The target is a PAAR motif-containing protein from Enterobacterales.

Target sequence: MSGPIVTDGDILQFEPQFGHRQVKIPIPGKIIGTGHAQVNGKKVCILGDEKRVTVTATYTTIIHMTPGIGTLTISLLDISQQALQCTSGAALIIKGKRFTAIFTPRVPAMNNTVIPPQPDILTPSLGTGSFITQQNFSTVN

Starting binder: DPPLIIDVEGLSSDEINARIAAARRAGRRDIRLVKRSNPSRVMTLTFDEGAKPGEFRPPLDWFLSN

The two are predicted to dock like this:
């Protein structure tokens, strides 16, 4: 168990490759912490908080160059991201390694080089992401 | 009202968590962890009014090793 505590407002960083899709995130997502304690003025994140993450993203594929739109969610935290013995209402979320993420298309990317134009499939695809922690240990008096 | 300061120098994670729990039982909701050898290294803890003493056991390894 190691790494900084994930706290309210920490930024999510997703790897862009989700199966056959290249994902772009115009506005980075945040996790909202609901723990019963604050570290450096931010509520700690607890297990369950990751399930409320939803991030809007665009995407393309090798042949679908007209971008589609979809949502990114966290499917599963890695065990290295779960501080099961360090609770605040529930186990704490820590930075750890990478979580498993899901990209779910809402508006499919399109291949407009064929007639008729062909949409991408709507099957969700898997990827990964990480937390960008804002934990501050220095005194800023 | 200033926070309760706990100097963590030379203490284990268990000892620090025990002191946090004791401060919480004494009604303190604002605790500041410092290392006297590196006073710029600070961790502040603030607890919700309804938070149970001893409930929060922060993972201190990263803070203590850096």
């Amino acid at each position: 168990m190691s790494g900084p505590i994930v706290t309210d407002g920490d930024i999510l960083q997703f790897e862009p490759q989700f199966g056959h899709r290249q994902v772009k995130i115009p506005i980075p997502g945040k996790i909202i912490g609901t723990g019963h304690a604050q570290v450096n003025g931010k509520k700690v994140c607890i297990l369950g908080d990751e399930k409320r993450v939803t991030v809007t993203a665009t995407y393309t594929t090798i042949i679908h160059m007209t971008p589609g739109i979809g949502t990114l969610t966290i499917s599963l935290l890695d065990i290295s991201q779960q501080a099961l013995q360090c609770t605040s209402g529930a186990a704490l979320i820590i930075k750890g390694k990478r979580f498993t993420a899901i990209f779910t298309p809402r508006v499919p990317a399109m291949n407009n080089t064929v007639i008729p134009p062909q949409p991408d499939i709507l099957t969700p695809s898997l990827g990964t992401g990480s937390f960008i922690t804002q934990q501050n240990f220095s005194t800023v008096n | 009202d200033p926070p309760l300061i706990i100097d963590v120098e030379g203490l284990s994670s268990d000892e620090i968590n025990a002191r946090i729990a004791a401060a919480r039982r004494a009604g303190r909701r604002d605790i500041r962890l410092v290392k006297r050898s590196n006073p710029s290294r600070v961790m502040t803890l603030t607890f919700d009014e309804g938070a149970k003493p001893g409930e929060f056991r922060p993972p201190l390894d990263w803070f203590l090793s850096n």

All structures and effects on binding described here are computed, and only experiments could confirm them.

Q: The binder's F47 rests on target A37, E55 hydrogen-bonds to target H36, T87 and G89, and F56 lies against target A37, V39, V44, S88 and L92. What does F47L+E55I+F56Y do?

A: Predicted binding is much weaker, and the variant has no reliable placement. Losing a ring, removing a polar group or pushing a hydroxyl into a nonpolar patch could each be responsible. The starting design remains the incumbent, the design on which the next step builds.

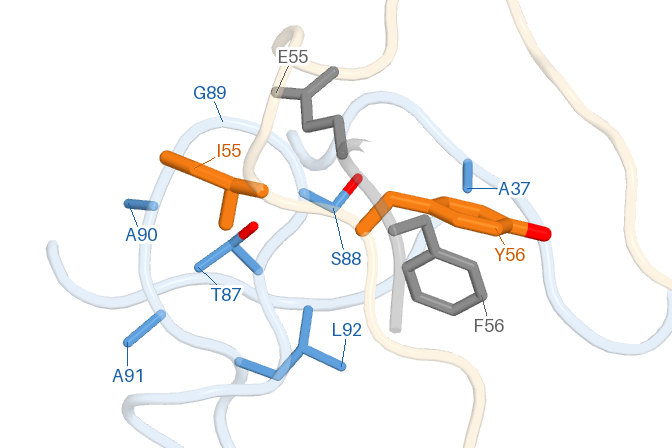
F56Y and E55I overlaid on the earlier complex near target A37, T87, S88 and L92, with old side chains gray, new ones orange and target residues blue. Only one of the repeated predictions is pictured each time, with dashes for its possible hydrogen bonds; some don't hold up in repeat predictions, and the text doesn't count them.

Q: The binder's loop residue W62 covers target G3, P4 and F137. What follows from W62D?

A: The modelled interface improves, and this becomes the incumbent. D62 only grazes those residues, but new backbone hydrogen bonds join binder S40 to target V140 and binder V42 to target S138. Removing the bulky indole may let this end of the target settle against the binder.

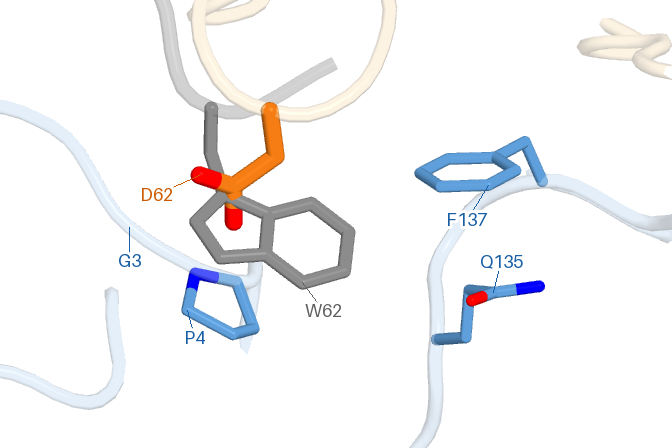
W62D beside target G3, P4, Q135 and F137.

Q: In the same binder loop, E55 now contacts target T87, S88 and G89, R57 skims target Q85 to T87, and P58 hardly reaches target I5 and L92. How does E55D+R57N+P58F fare?

A: Predicted binding is stronger, so all three substitutions are kept. D55 hydrogen-bonds to target S88, N57 meets target C86, and F58 lies on target L92. Binder F56 leaves target V39, while binder S40 and V42 switch their backbone pairing to target T139 and F137. The new ring plausibly buries more nonpolar surface, though no single substitution can be credited.

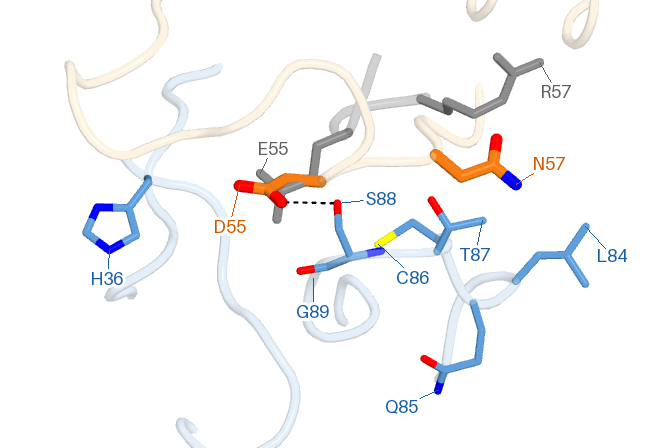
E55D and R57N with target H36 and the stretch from L84 to G89.

Q: The binder's N38 sits in a loop with no lasting target contact. What comes of N38D?

A: It strengthens predicted binding and joins the incumbent. Binder S40 and V42 pair again with target V140 and S138, and binder M43 gains contact with target N136. D38 itself has no steady partner, so the effect is probably indirect, perhaps through the shape of its loop.

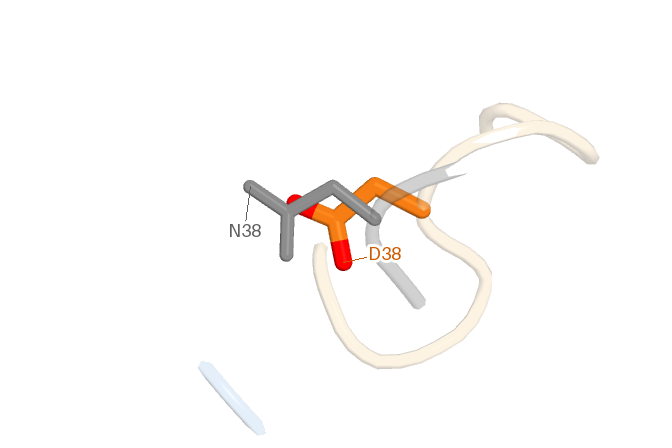
N38D, with no target residue near enough to draw.

Q: The binder's N57 touches target M1, Q85 and C86 and hydrogen-bonds to the Q85 backbone. What happens with N57D?

A: The modelled interface deteriorates, and N57 stays. Of those partners D57 keeps only Q85, and binder G54 loses its backbone bond to target T87. A likely reason is that aspartate, unlike asparagine, has no side-chain hydrogen to donate to a backbone carbonyl.

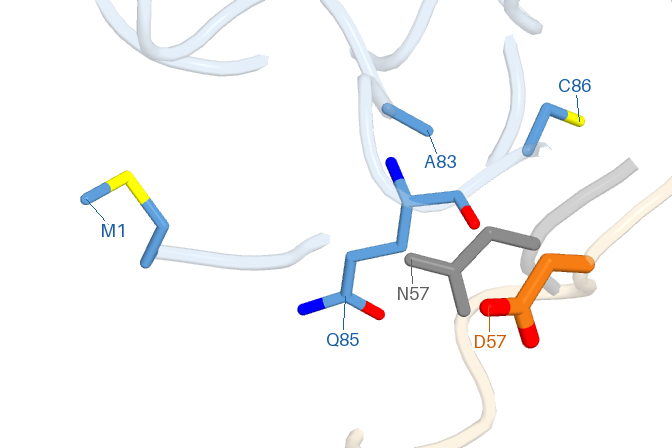
N57D among target M1, A83, Q85 and C86.

Q: In the binder's loops, R41 leans on target F137, D55 bonds to target S88 and touches A90, and D62 is at the fringe of the interface. Where does R41P+D55A+D62S lead?

A: To much weaker predicted binding, so the step is discarded. P41 has no steady contact, A55 and S62 have only faint ones, and the backbone bonds to target S138 and V140 vanish. Proline may distort that pairing, and alanine cannot replace the aspartate's side-chain hydrogen bond, but their shares are unknown.

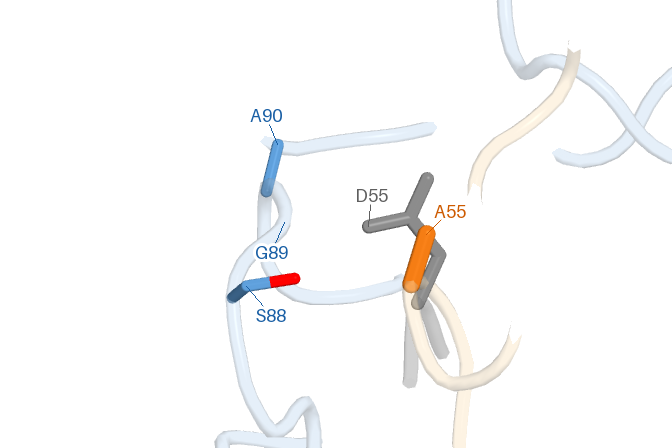
D55A next to target S88, G89 and A90.

Q: F47, on the binder's third strand, rests against target A37. What is the effect of F47E?

A: Predicted binding weakens sharply, with no dependable bound arrangement, and the incumbent stands. A carboxylate is probably a poor replacement for a ring beside alanine's methyl group.

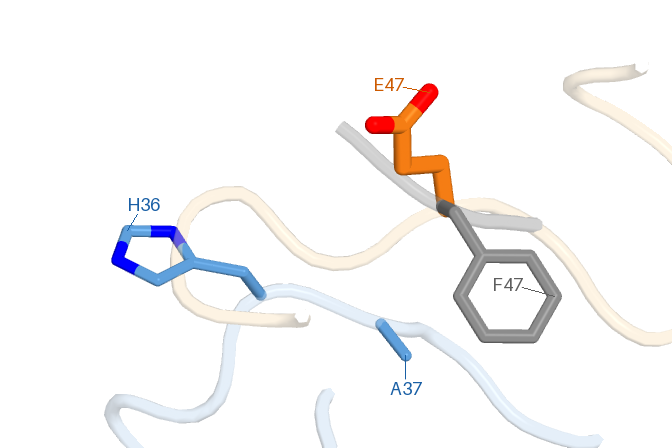
F47E superimposed on the earlier complex, by target H36 and A37.

Q: On the same strand, binder L45 contacts target V39. What about L45E?

A: The modelled interface deteriorates severely, leaving the binder's position uncertain, so leucine is retained. Burying a charge against valine would be costly, which may unsettle the pairing of the binder and target strands.

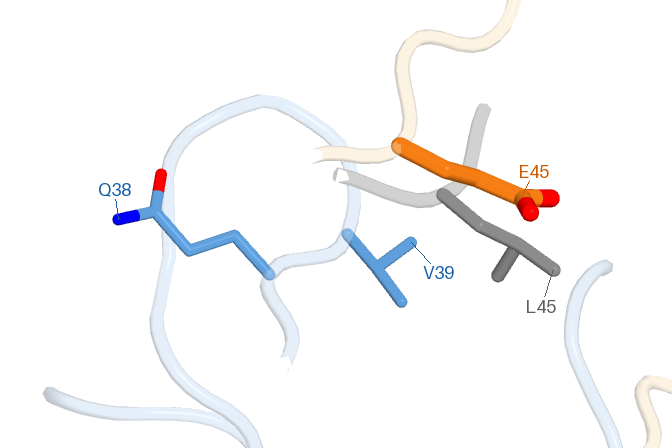
L45E opposite target Q38 and V39.

Q: Binder S40 pairs with the backbone of target V140, D55 bonds to target S88, and D62 brushes target G3, P4 and F137. How does S40G+D55Q+D62G compare with the incumbent?

A: Its predicted binding is far weaker, and it is dropped. Q55 bonds through its backbone to target T87, both glycines make only slight contact, and the pairing with target S138 and V140 is lost. The glycines may loosen the loops, or glutamine may be too long for the site; this step cannot tell us which.

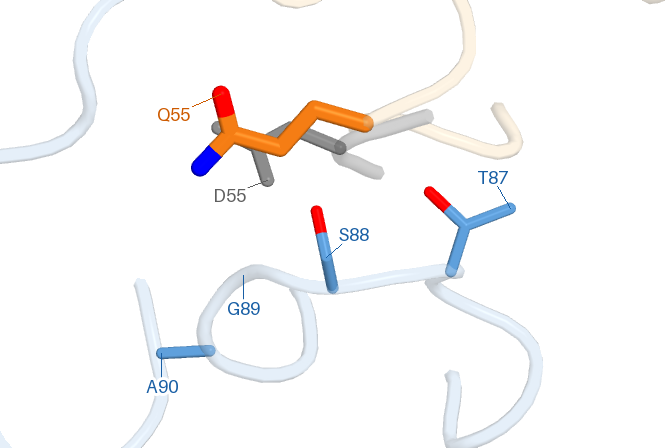
D55Q alongside target T87, S88, G89 and A90.

Q: The binder's F58 now lies on target V39 and L92. What does F58G bring?

A: It brings much weaker predicted binding and no trustworthy placement, so F58 stays. Glycine presumably uncovers the hydrophobic patch and makes the loop more flexible.

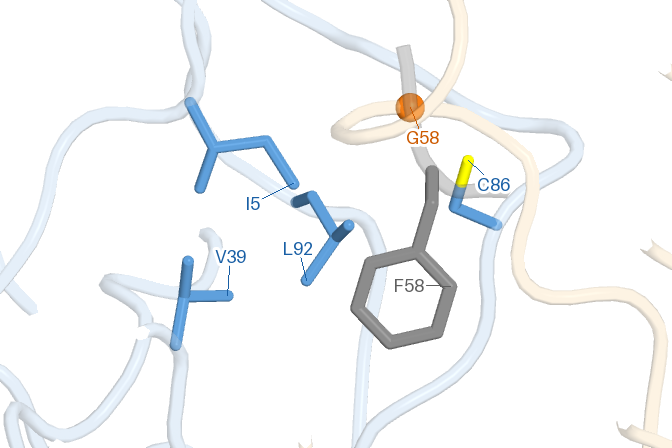
F58G with target I5, V39, C86 and L92.

Q: Binder R41 contacts target F137, K52 just reaches target S88, and P59 nestles among target M1, G3, I5 and I94. What happens when these loop positions receive R41S+K52W+P59W?

A: The modelled interface deteriorates greatly, and none is kept. The complex is too uncertain for new contacts to be read. Tryptophan might overfill the proline's site, although either other substitution could contribute.

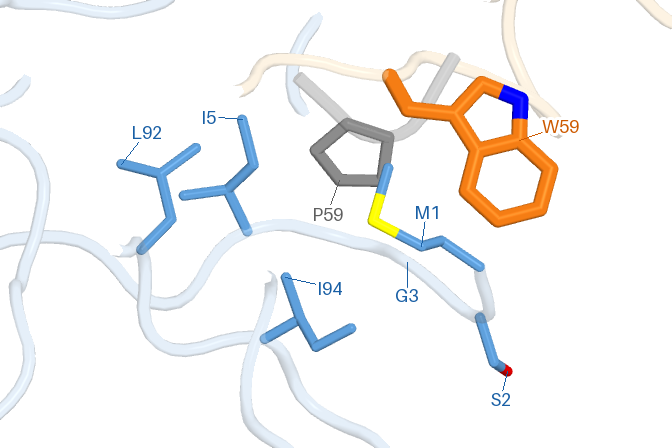
P59W overlaid on the earlier complex amid target M1, G3, I5, L92 and I94.

Q: Near the binder's C-terminus, F63 sits against target F137. How does F63Y turn out?

A: Predicted binding is weaker, and phenylalanine remains. Y63 still meets target F137, while binder P59 loses contact with target G3. The hydroxyl may nudge the loop, but the contacts offer little explanation.

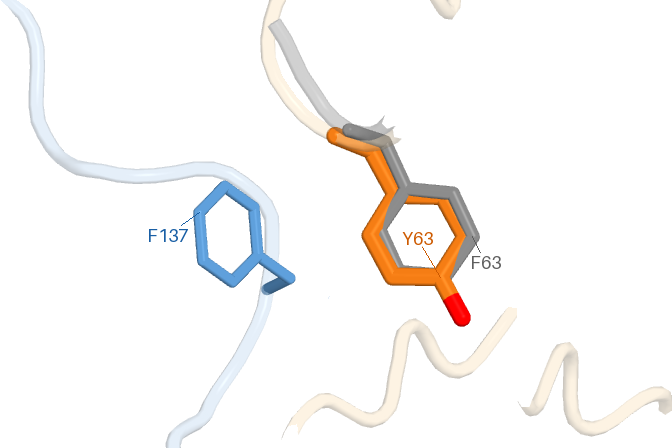
F63Y beside target F137.

Q: Binder V42 pairs with target S138 and touches V140, F56 spans target H36, A37, V44, A90 and L92, and F63 meets target F137. What results from V42I+F56L+F63N?

A: The modelled interface deteriorates heavily, and the incumbent holds. The binder shifts, I42 and L56 make only glancing contacts, and N63 has no stable partner. Losing both aromatic rings is a plausible cause, though neither loss is tested alone.

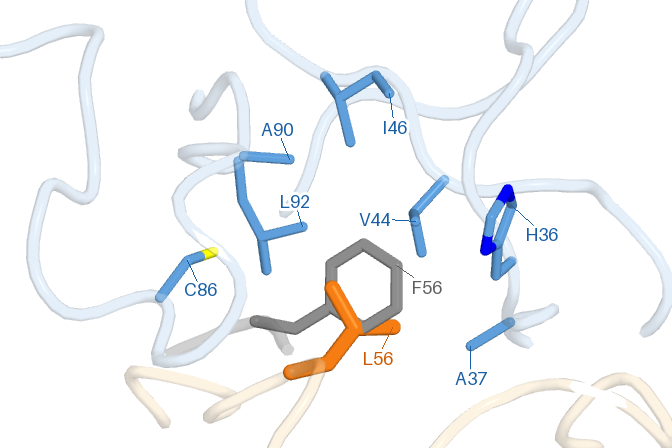
F56L surrounded by target H36, A37, V44, A90 and L92.

Q: Just past the third strand, binder D48 bonds to target H36 through backbone and side chain, while D55 engages target S88 and F63 target F137. What should we expect of D48S+D55P+F63Y?

A: Predicted binding is far weaker, no credible complex emerges, and the variant is set aside. F63Y is already unfavorable alone, and replacing the aspartates may also cost hydrogen bonds, especially as proline lacks a backbone NH.

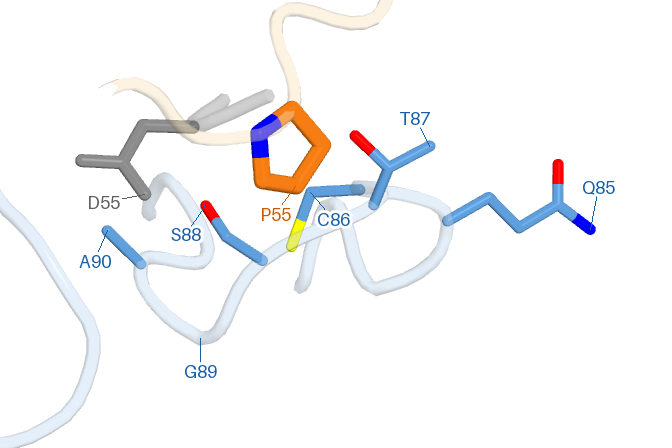
D55P placed on the earlier complex, along target Q85 to A90.

Q: Return to binder F47, which lies on target A37. What does a positive charge, F47K, do there?

A: It greatly weakens predicted binding and is not adopted. The binder docks differently, with K47 in no lasting contact. Since both charges fare badly, the position probably needs a nonpolar side chain.

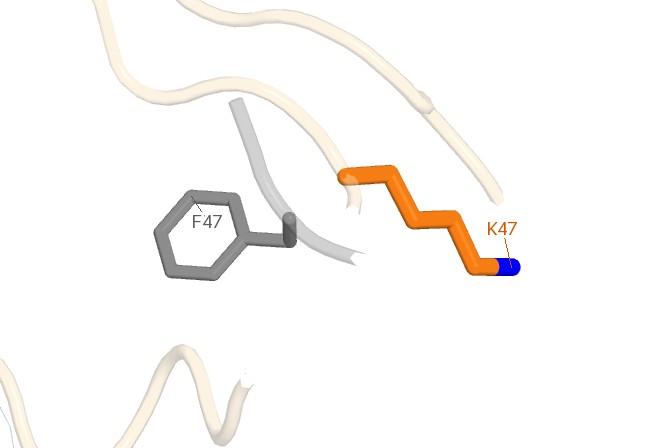
F47K with the old binder overlaid on the new arrangement and no target residue close enough to draw.

Q: The binder's loop residue G50 lightly brushes target H36. How does the design respond to G50S?

A: Predicted binding is essentially unchanged, and the incumbent keeps its glycine. S50 adds a hydrogen bond to target H36, but that may merely replace one to water.

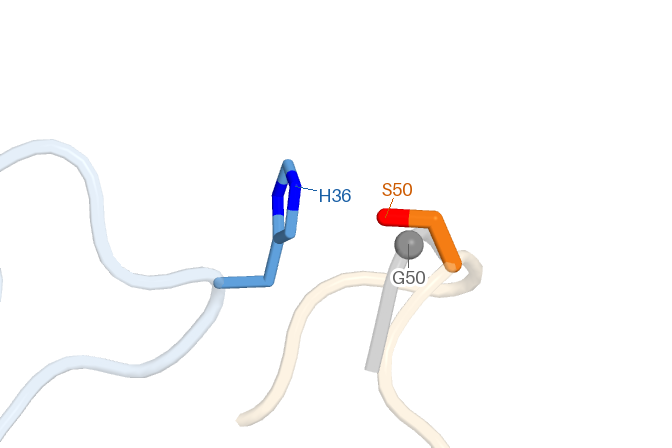
G50S near target H36.

The best design carries N38D+E55D+R57N+P58F+W62D. Its interface is confidently modelled, and its predicted binding is much stronger than that of the starting binder.

Final binder: DPPLIIDVEGLSSDEINARIAAARRAGRRDIRLVKRSDPSRVMTLTFDEGAKPGDFNFPLDDFLSN

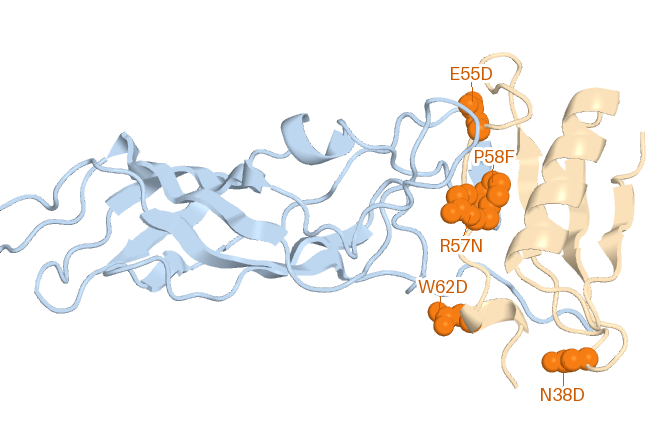
The final complex, with the target pale blue, the binder pale orange and side chains that differ from the start as orange spheres.

What, then, does this target want? The predictions favor a binder that pairs with its backbone: binder T44, T46 and D48 with target N40, Q38 and H36, binder S40 and V42 with target V140 and S138, and binder G54 with target T87 and S88. Along the binder's strand they favor nonpolar L45 and F47, facing target V39 and A37. In the following loop they favor aromatic F58 over target V39 and L92, and phenylalanine rather than tyrosine at 63 against target F137. Aromatic F56 and compact P59 also appear to carry the interface, though they are changed only in combinations.

Among the binder's polar positions, the predictions favor an amide at 57 for the backbone of target Q85, aspartate at 38 and 62 despite little direct contact and, less certainly, aspartate at 55 for target S88. They disfavor glutamate at 45, either charge at 47, aspartate at 57, glycine at 58 and a bulky tryptophan at 62, even though that ring touches more of the target than its replacement does.